# Side-chain swaps in a nanobody designed against a DUF2922 domain-containing protein

Target, a DUF2922 domain-containing protein from Allisonella histaminiformans: MAETKKLKMVFSTDANTHLNLTIPNPKEGLTLAGAREAATSMIPVLMTSKGAKAAALDRAVLVTTTEEELQ

Starting binder, a nanobody (VHH): QVQLQESGGGLVQAGGSLRLSCAKSGRSGIFIAMGWFRQAPGKEREFVAAIKISSGSPNYADSVKGRFTILRDKGMNTAYLQMNSLEPEDTAVYYCAALPFDPRTEEYTLFWGQGTQVTVSS

Predicted structure:
């Protein structure tokens, strides 16, 4: 049984825009609060040309994909 | 497939220095930034430093400003973290991070390395 996970997040910025961020295979010990802080800390690097900073997490979804071989 | 491999961790006395390296390998993409996070036992993972690959512009957490320096290789596949004046509070597993961007979907992806242990003794 093969299983993969992705954490997908959407942030609202202080410039009224949205930012989509995905973390594939989130490691054990990474909480939603920790993922939000990691993503928020990276936002100034991402948004330097527009001056916006991520302000709030709107949505977080954990997507789990399981594959099984059929006979 | 993108892989990040950290190296350079270890045990060091307070006041000492270490230099961490992170090599990016695997199938390539367009990478906007590389950086470092750290996680001490029982605590949340916290940002340490990041560098924009195209410009070399660095960003630092307040707790490490003036002591840590993030650098990149001209080949843009390696990032370094020079850590000076280390304190016991810097003890943590340090994770390399890379941030590709897909301009067609306008999505960012944050990849993490496996981590390297840094221990600062008094």
């Amino acid at each position: 049984m093969a299983e993969t996970k992705k954490l997908k997040m959407v942030f609202s910025t202080d410039a009224n825009t949205h930012l989509n961020l995905t973390i594939p295979n989130p490691k054990e010990g990474l909480t939603l609060a920790g993922a939000r802080e990691a993503a928020t800390s990276m936002i100034p690097v991402l948004m330097t040309s527009k001056g916006a900073k991520a302000a709030a997490l709107d949505r977080a979804v954990l997507v789990t994909t399981t594959e099984e071989e059929l006979q | 497939q993108v892989q990040l491999q950290e190296s350079g961790g270890g045990l060091v006395q307070a006041g000492g220095s270490l230099r961490l390296s992170c090599a990016k390998s695997g199938r390539s993409g367009i990478f906007i930034a590389m950086g470092w996070f750290r996680q001490a036992p029982g605590k949340e993972r916290e940002f340490v430093a990041a560098i924009k690959i195209s410009s070399g512009s660095p960003n630092y957490a307040d707790s490490v400003k003036g002591r840590f320096t993030i650098l990149r290789d001209k080949g843009m596949n390696t990032a370094y973290l020079q850590m000076n004046s280390l304190e016991p509070e810097d003890t943590a597993v340090y994770y390399c991070a890379a941030l590709p961007f897909d301009p067609r979907t306008e999505e960012y992806t944050l990849f993490w390395g496996q981590g390297t242990q840094v221990t600062v003794s008094s």

The site on the target comprised a strand around L19 to T22, a helix spanning E37 to V45, and the loop beginning at L46. In the starting design, the binder's CDR3 loop lay along the strand, with Y108 and L110 making backbone hydrogen bonds to it, while framework residues F37 and F47 rested against the helix. Numbering is sequential along each chain and follows no antibody scheme.

Every structure and effect reported here came from computational prediction of the interface, not from measurement. Each candidate was made from the running best, initially the starting design, and compared with it.

## Y108S

For binding to the target, Y108S was predicted to be detrimental. The CDR3 tyrosine had packed against target L19, L21 and L46 while its backbone paired with N20 and T22. The candidate could not be placed reliably, plausibly because serine is too small to cover that hydrophobic patch.

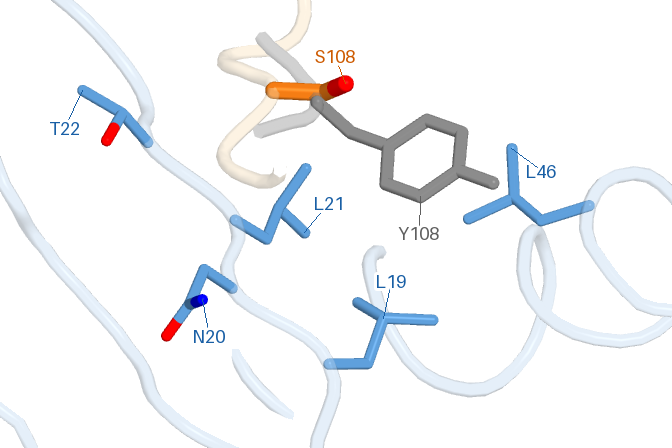
Y108S laid onto the earlier pose, with the old side chain in gray, the new one in orange, and target L19 to T22 and L46 in blue. In every panel, a dashed line is a polar contact in that particular model; a bond that most other predictions lack is treated as absent in the text.

## L110D

In the predictions, L110D appeared to compromise binding. The CDR3 leucine had touched target I23 and shared a backbone hydrogen bond with T22. No dependable pose emerged with aspartate, whose charge would probably be costly to bury against a nonpolar neighbour.

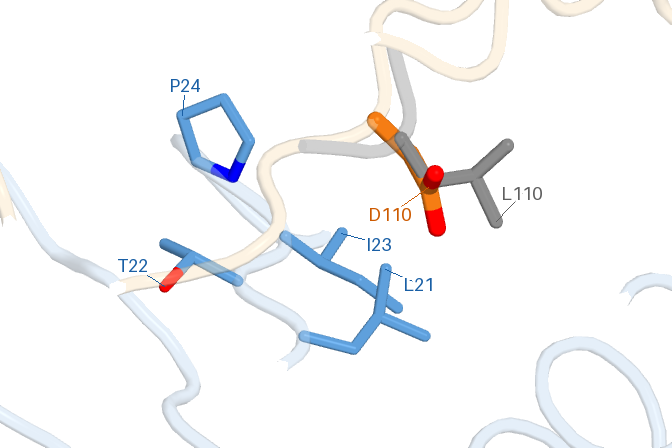
L110D laid onto the earlier pose, beside target L21 to P24.

## E106R+L110D

Were the binder to take on E106R+L110D, the expected result would be a loss of binding. E106 in CDR3 had only grazed target N20, and the candidate's placement was uncertain. Because L110D had already been unfavorable alone, the arginine's effect could not be judged.

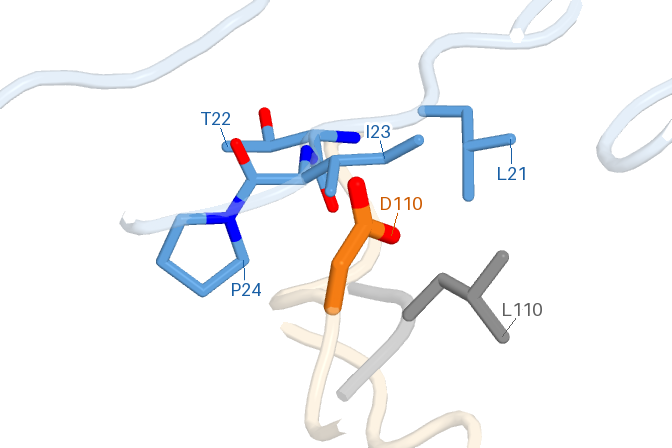
L110D from this pair, laid onto the earlier pose near target L21 to P24.

## K52F+Y108W

As far as binding the target went, K52F+Y108W was modelled as detrimental. K52 in CDR2 had made no stable contact, whereas Y108 had bridged the target's strand and loop. The larger tryptophan may have fitted poorly there, but without a reliable pose or separate swaps, neither change could be blamed.

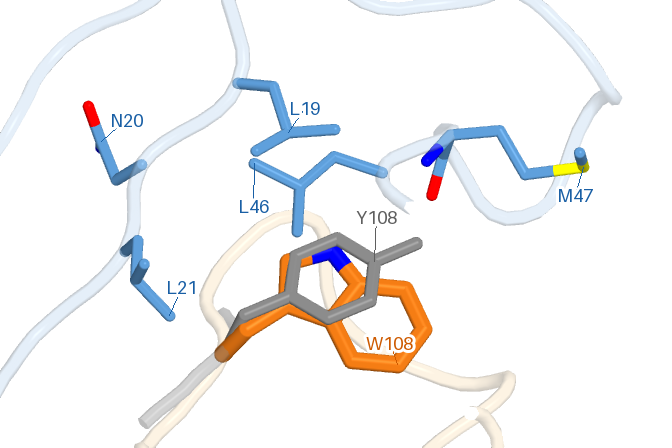
Y108W with target L19, N20, L21, L46 and M47.

## L110P

For predicted binding, L110P was detrimental. Proline lacks an amide hydrogen and restricts the backbone, so it may have distorted the segment that met target T22, besides removing the leucine that touched I23. The candidate gave no trustworthy pose in which to check this.

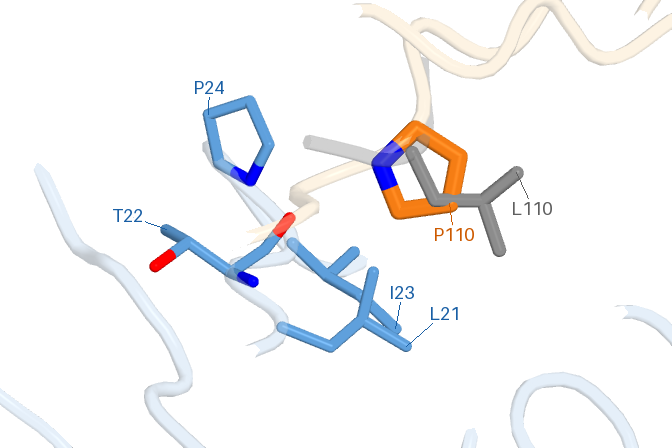
L110P laid onto the earlier pose, alongside target L21 to P24.

## E107L+T109L

As computed, E107L+T109L appeared to compromise binding. These CDR3 residues had flanked Y108, touching target N20 and P24 respectively, and the candidate found no clear placement. Added hydrophobicity did not seem sufficient along this strand, although the two swaps were not separated.

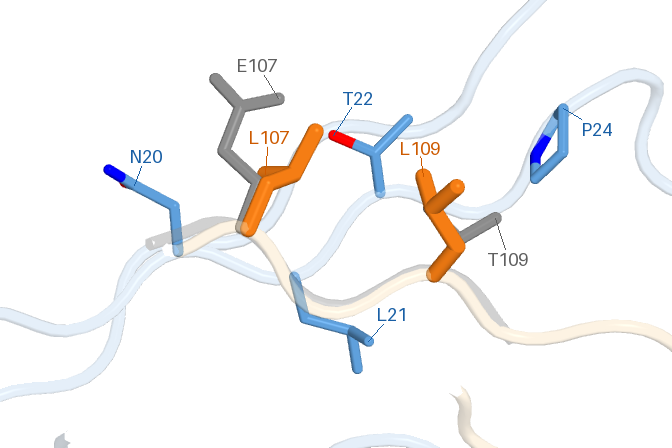
E107L+T109L with target N20, L21, T22 and P24.

## Y108S+L110I

With Y108S+L110I, the predicted result was a loss of binding. Both residues that had paired with the target strand were changed, and the pose became uncertain. Loss of the tyrosine, already unfavorable alone, could account for the outcome, which therefore said little about isoleucine.

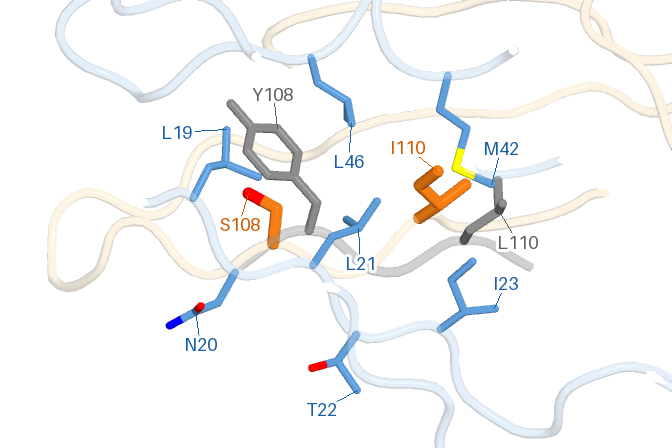
Y108S+L110I with target L19 to I23, M42 and L46.

## L99G+Y108N

As far as modelled binding went, L99G+Y108N was detrimental. Both CDR3 side chains had leaned on target L46, and no reliable pose remained without them. Glycine and asparagine offer little nonpolar surface, so lost hydrophobic packing at either position or both was a likely cause.

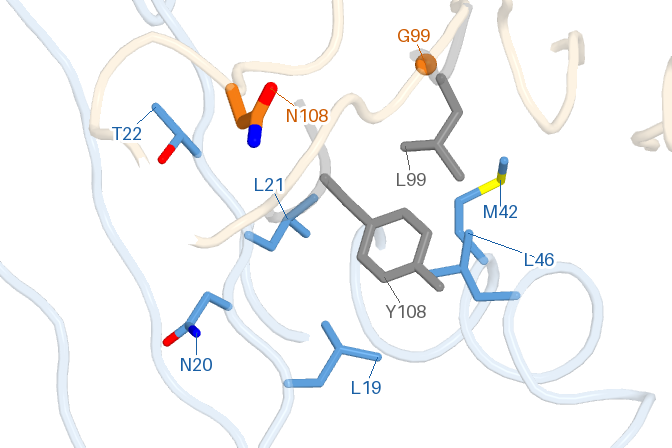
L99G+Y108N laid onto the earlier pose, with target L19 to T22, M42 and L46.

## A33G

For binding to the target, A33G was predicted to be about neutral. The CDR1 alanine had only brushed target V45, and glycine made no lasting contact. The methyl group apparently contributed little, and the swap was not kept.

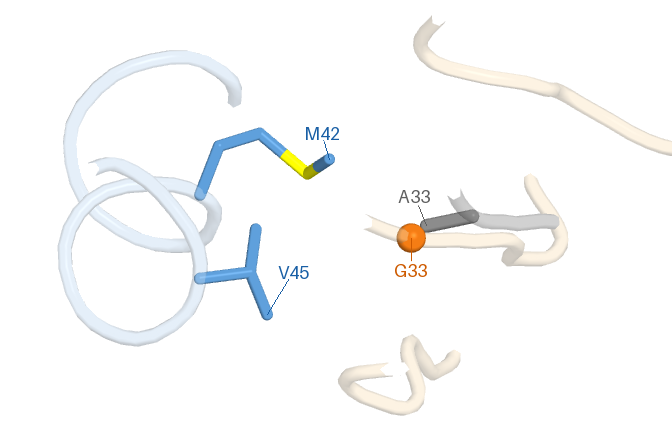
A33G with target M42 and V45.

## N59D

In the predictions, N59D appeared to be roughly neutral. N59 in CDR2 had lightly touched target P44 and V45, and aspartate kept only the touch on P44. The pose shifted, bringing binder I32 onto target M47 and S49 and binder F47 onto P44, while Y108 left target L46. These changes may have offset one another, and the starting design remained the running best.

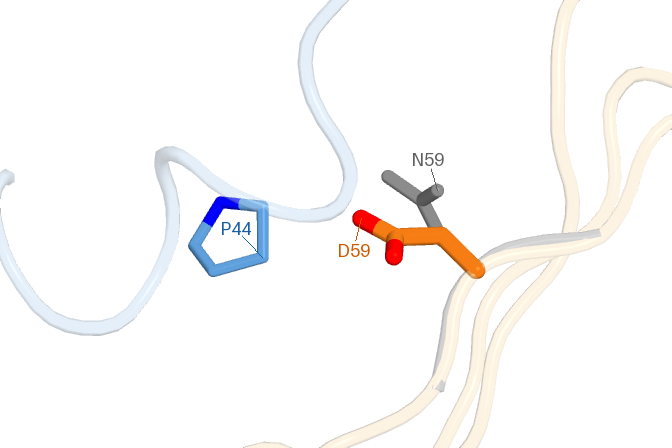
N59D beside target P44, with the old binder laid onto the new pose.

## E106K+L110V

Were the binder to take on E106K+L110V, weaker binding would be expected. The pair reversed a charge near target N20 and shortened the side chain that had met I23. No dependable pose was obtained, and either swap could have been responsible.

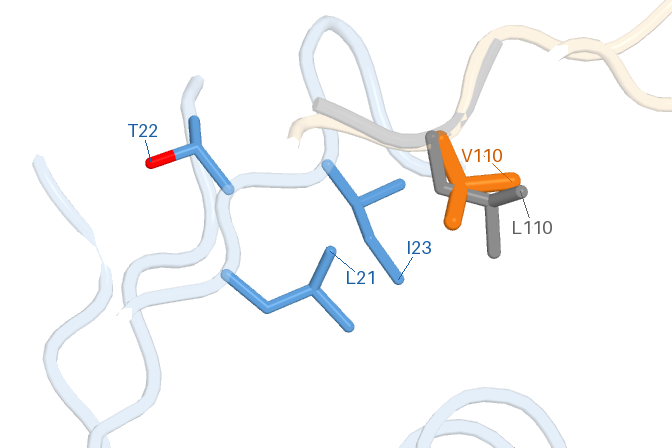
L110V laid onto the earlier pose, with target L21, T22 and I23.

## K52R+F101Y

As far as binding the target went, K52R+F101Y was predicted to be beneficial, and the candidate became the running best. Neither original residue had held a stable contact. R52 now lay against target M47 and hydrogen-bonded to the T48 backbone, while Y101 in CDR3 met S49. Arginine's reach and tyrosine's hydroxyl plausibly suited this partly polar loop, although their contributions were not separated.

The pose also shifted. Binder I32 gained target M47 and S49, and A33 gained M47. In exchange, binder F47 left target S41, Y108 left L46, and L110 lost its backbone bond to T22, which was evidently dispensable in this arrangement.

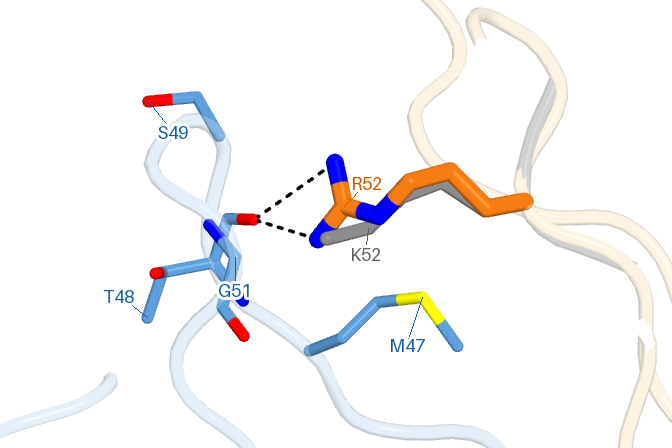
K52R with target M47, T48, S49 and G51, the old binder laid onto the new pose.

## S28T+R52P

As computed, S28T+R52P appeared to compromise binding severely. S28 in CDR1 had no regular partner, whereas R52 had engaged target M47 and T48. The candidate could not be placed with confidence. Proline was the likelier cause, since it removes the long side chain and may bend CDR2, but it was not tested alone.

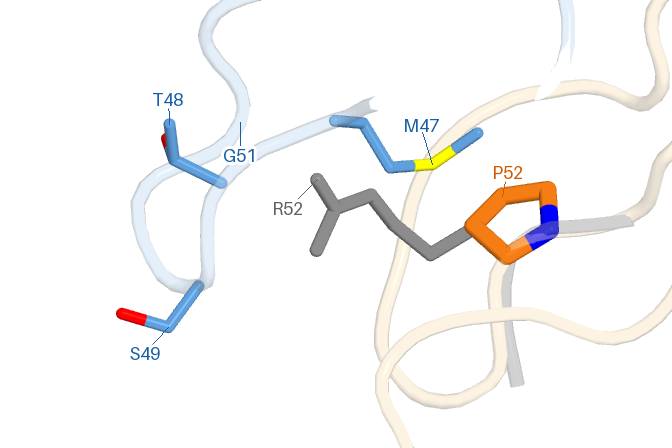
R52P laid onto the earlier pose, near target M47, T48, S49 and G51.

## I32V+Y108R

With I32V+Y108R, the predicted result was a large loss of binding. In the running best, I32 in CDR1 touched target M47 and S49. Y108 packed against target L19, N20, L21 and T48, kept its strand pairing, and hydrogen-bonded to the S49 backbone. No reliable pose survived the swaps. A flexible, charged arginine probably replaced the ring poorly, though the shorter valine may also have contributed.

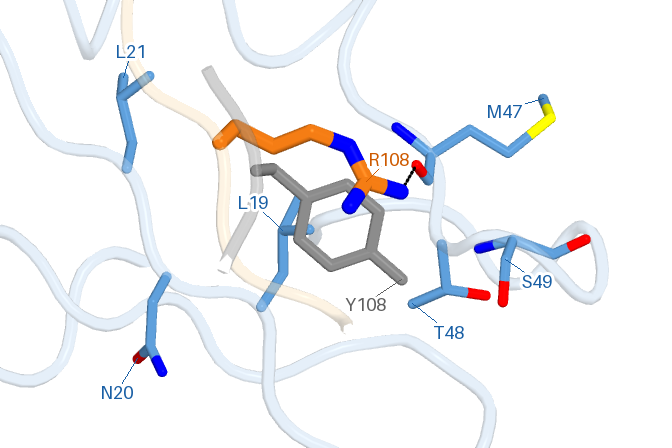
Y108R with target L19 to L21 and M47 to S49.

## P100F+L110I

For binding to the target, P100F+L110I was modelled as beneficial, and both swaps were carried forward. L110 had by now rested on target M42 and V45, whereas isoleucine touched L21 and M42, spanning strand and helix. Elsewhere, R52 gained a hydrogen bond to the target S49 backbone, L99 reached M47, and Y101 left S49.

Isoleucine's branching may have suited this hydrophobic surface. Position 100 made no stable contact before or after, but removing a proline could have reshaped CDR3, so the credit could not be assigned.

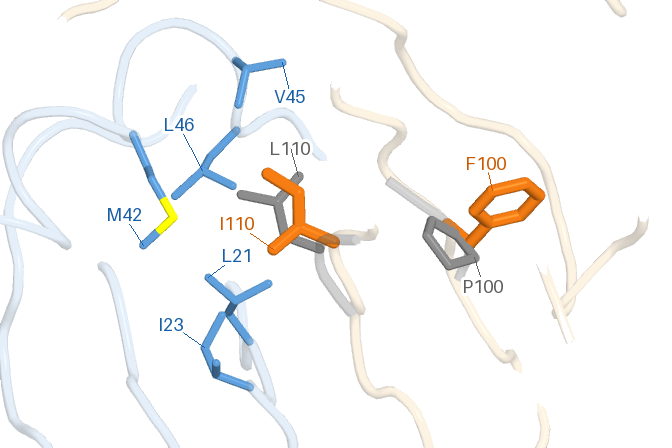
P100F+L110I with target L21, I23, M42, V45 and L46.

## A33K

In the predictions, A33K appeared to boost binding, giving a new running best. Alanine had touched only target M47. Lysine kept that contact, added V45 and hydrogen-bonded to the P44 backbone. Its long aliphatic stem probably supplied packing while its amine reached a carbonyl at the end of the helix.

Binder Y101 regained target S49 and I110 gained L46, while R52 lost its bonds to the T48 and S49 backbones and L99 left M47.

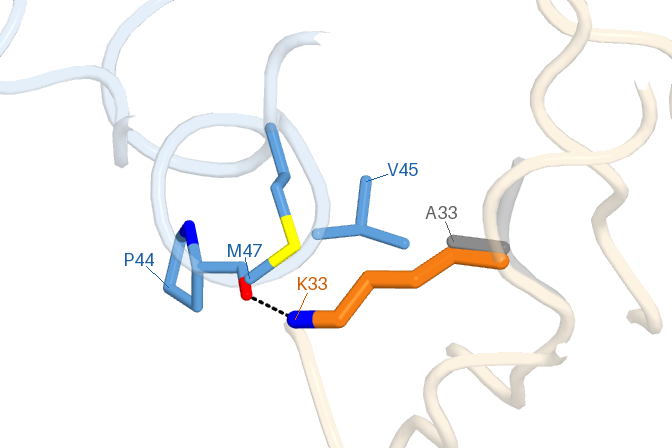
A33K with target P44, V45 and M47.

## E107D

Were the binder to take on E107D, essentially no change in binding would be expected. Glutamate had formed a salt bridge with target K8 and a hydrogen bond to T22, whereas the shorter aspartate only skimmed N20 and T22. The contacts did not explain why this cost so little, though polar pairs exposed to water often add little net stability. The running best kept E107.

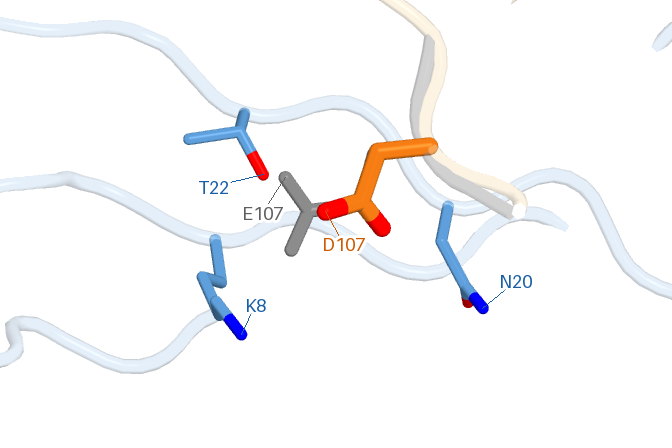
E107D with target K8, N20 and T22.

## I32V+I110V

As far as predicted binding went, I32V+I110V was detrimental and was not kept. V32 lost isoleucine's contacts with target M47 and S49. V110 kept L21 and M42 and gave up L46, but gained I23 and a backbone bond to T22.

Binder K33 moved its hydrogen bond from the target P44 backbone to that of V45 and stopped packing against V45 and M47, while framework F37 and F47 gained S41 and V45 respectively. Shortening both side chains seemed to loosen the hold on the target loop, although neither swap was isolated.

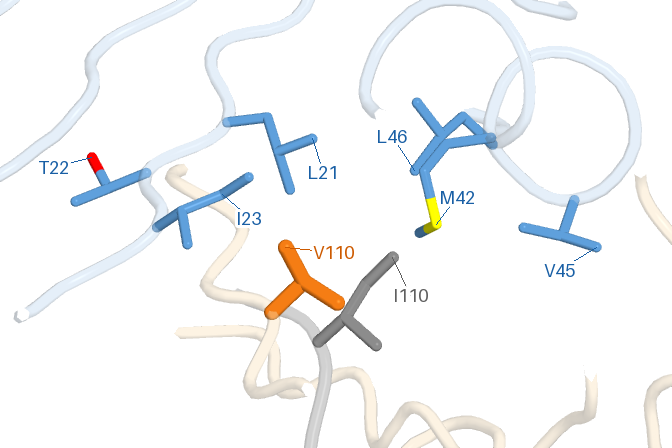
I32V+I110V shown at position 110, with target L21 to I23, M42, V45 and L46.

## A33K+K52R+P100F+F101Y+L110I

The best design overall carried A33K+K52R+P100F+F101Y+L110I. It was predicted to bind far better than the starting design, and its interface was modelled with moderate confidence.

Final binder: QVQLQESGGGLVQAGGSLRLSCAKSGRSGIFIKMGWFRQAPGKEREFVAAIRISSGSPNYADSVKGRFTILRDKGMNTAYLQMNSLEPEDTAVYYCAALFYDPRTEEYTIFWGQGTQVTVSS

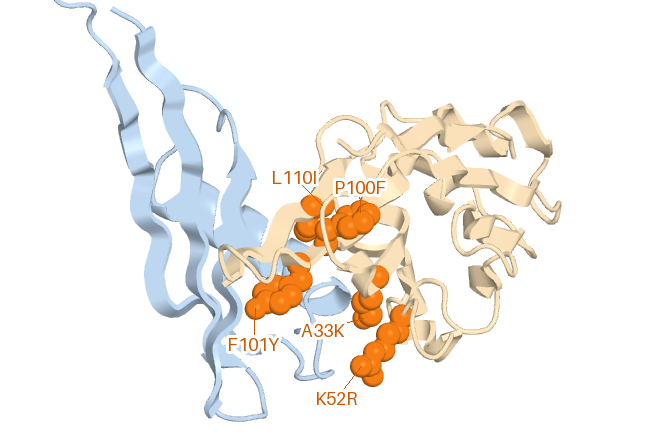
The whole final complex, with the target in pale blue, the binder in pale orange, and side chains that differ from the start as orange spheres.

Along the target strand, the predictions favored tyrosine at binder position 108, combining ring packing against L19 and L21 with backbone bonds to N20 and T22. At position 110 they favored a full-sized aliphatic residue, finally an isoleucine touching target L21, M42 and L46. Binder L99 also covered L46, and the framework aromatics F37 and F47 covered the helix.

At the end of the helix and in the following loop, they favored long side chains able to pack and donate hydrogen bonds. Lysine at binder position 33 was the only gain traced to a single swap. R52 and Y101, introduced together, joined I32 around target M47 and S49. The role of F100 remained unresolved, and aspartate was tolerated at binder positions 59 and 107 without benefit.

The predictions argued most directly against serine at binder position 108 and aspartate or proline at 110. Every other candidate lacking Y108 also fared worse, as did those with proline at 52, valine at 32 or 110, or leucines at 107 and 109, although those warnings came from paired swaps. Overall, the favored binder kept its hydrophobic CDR3 contacts beside the strand while extending CDR1 and CDR2 onto the target's P44 to S49 segment.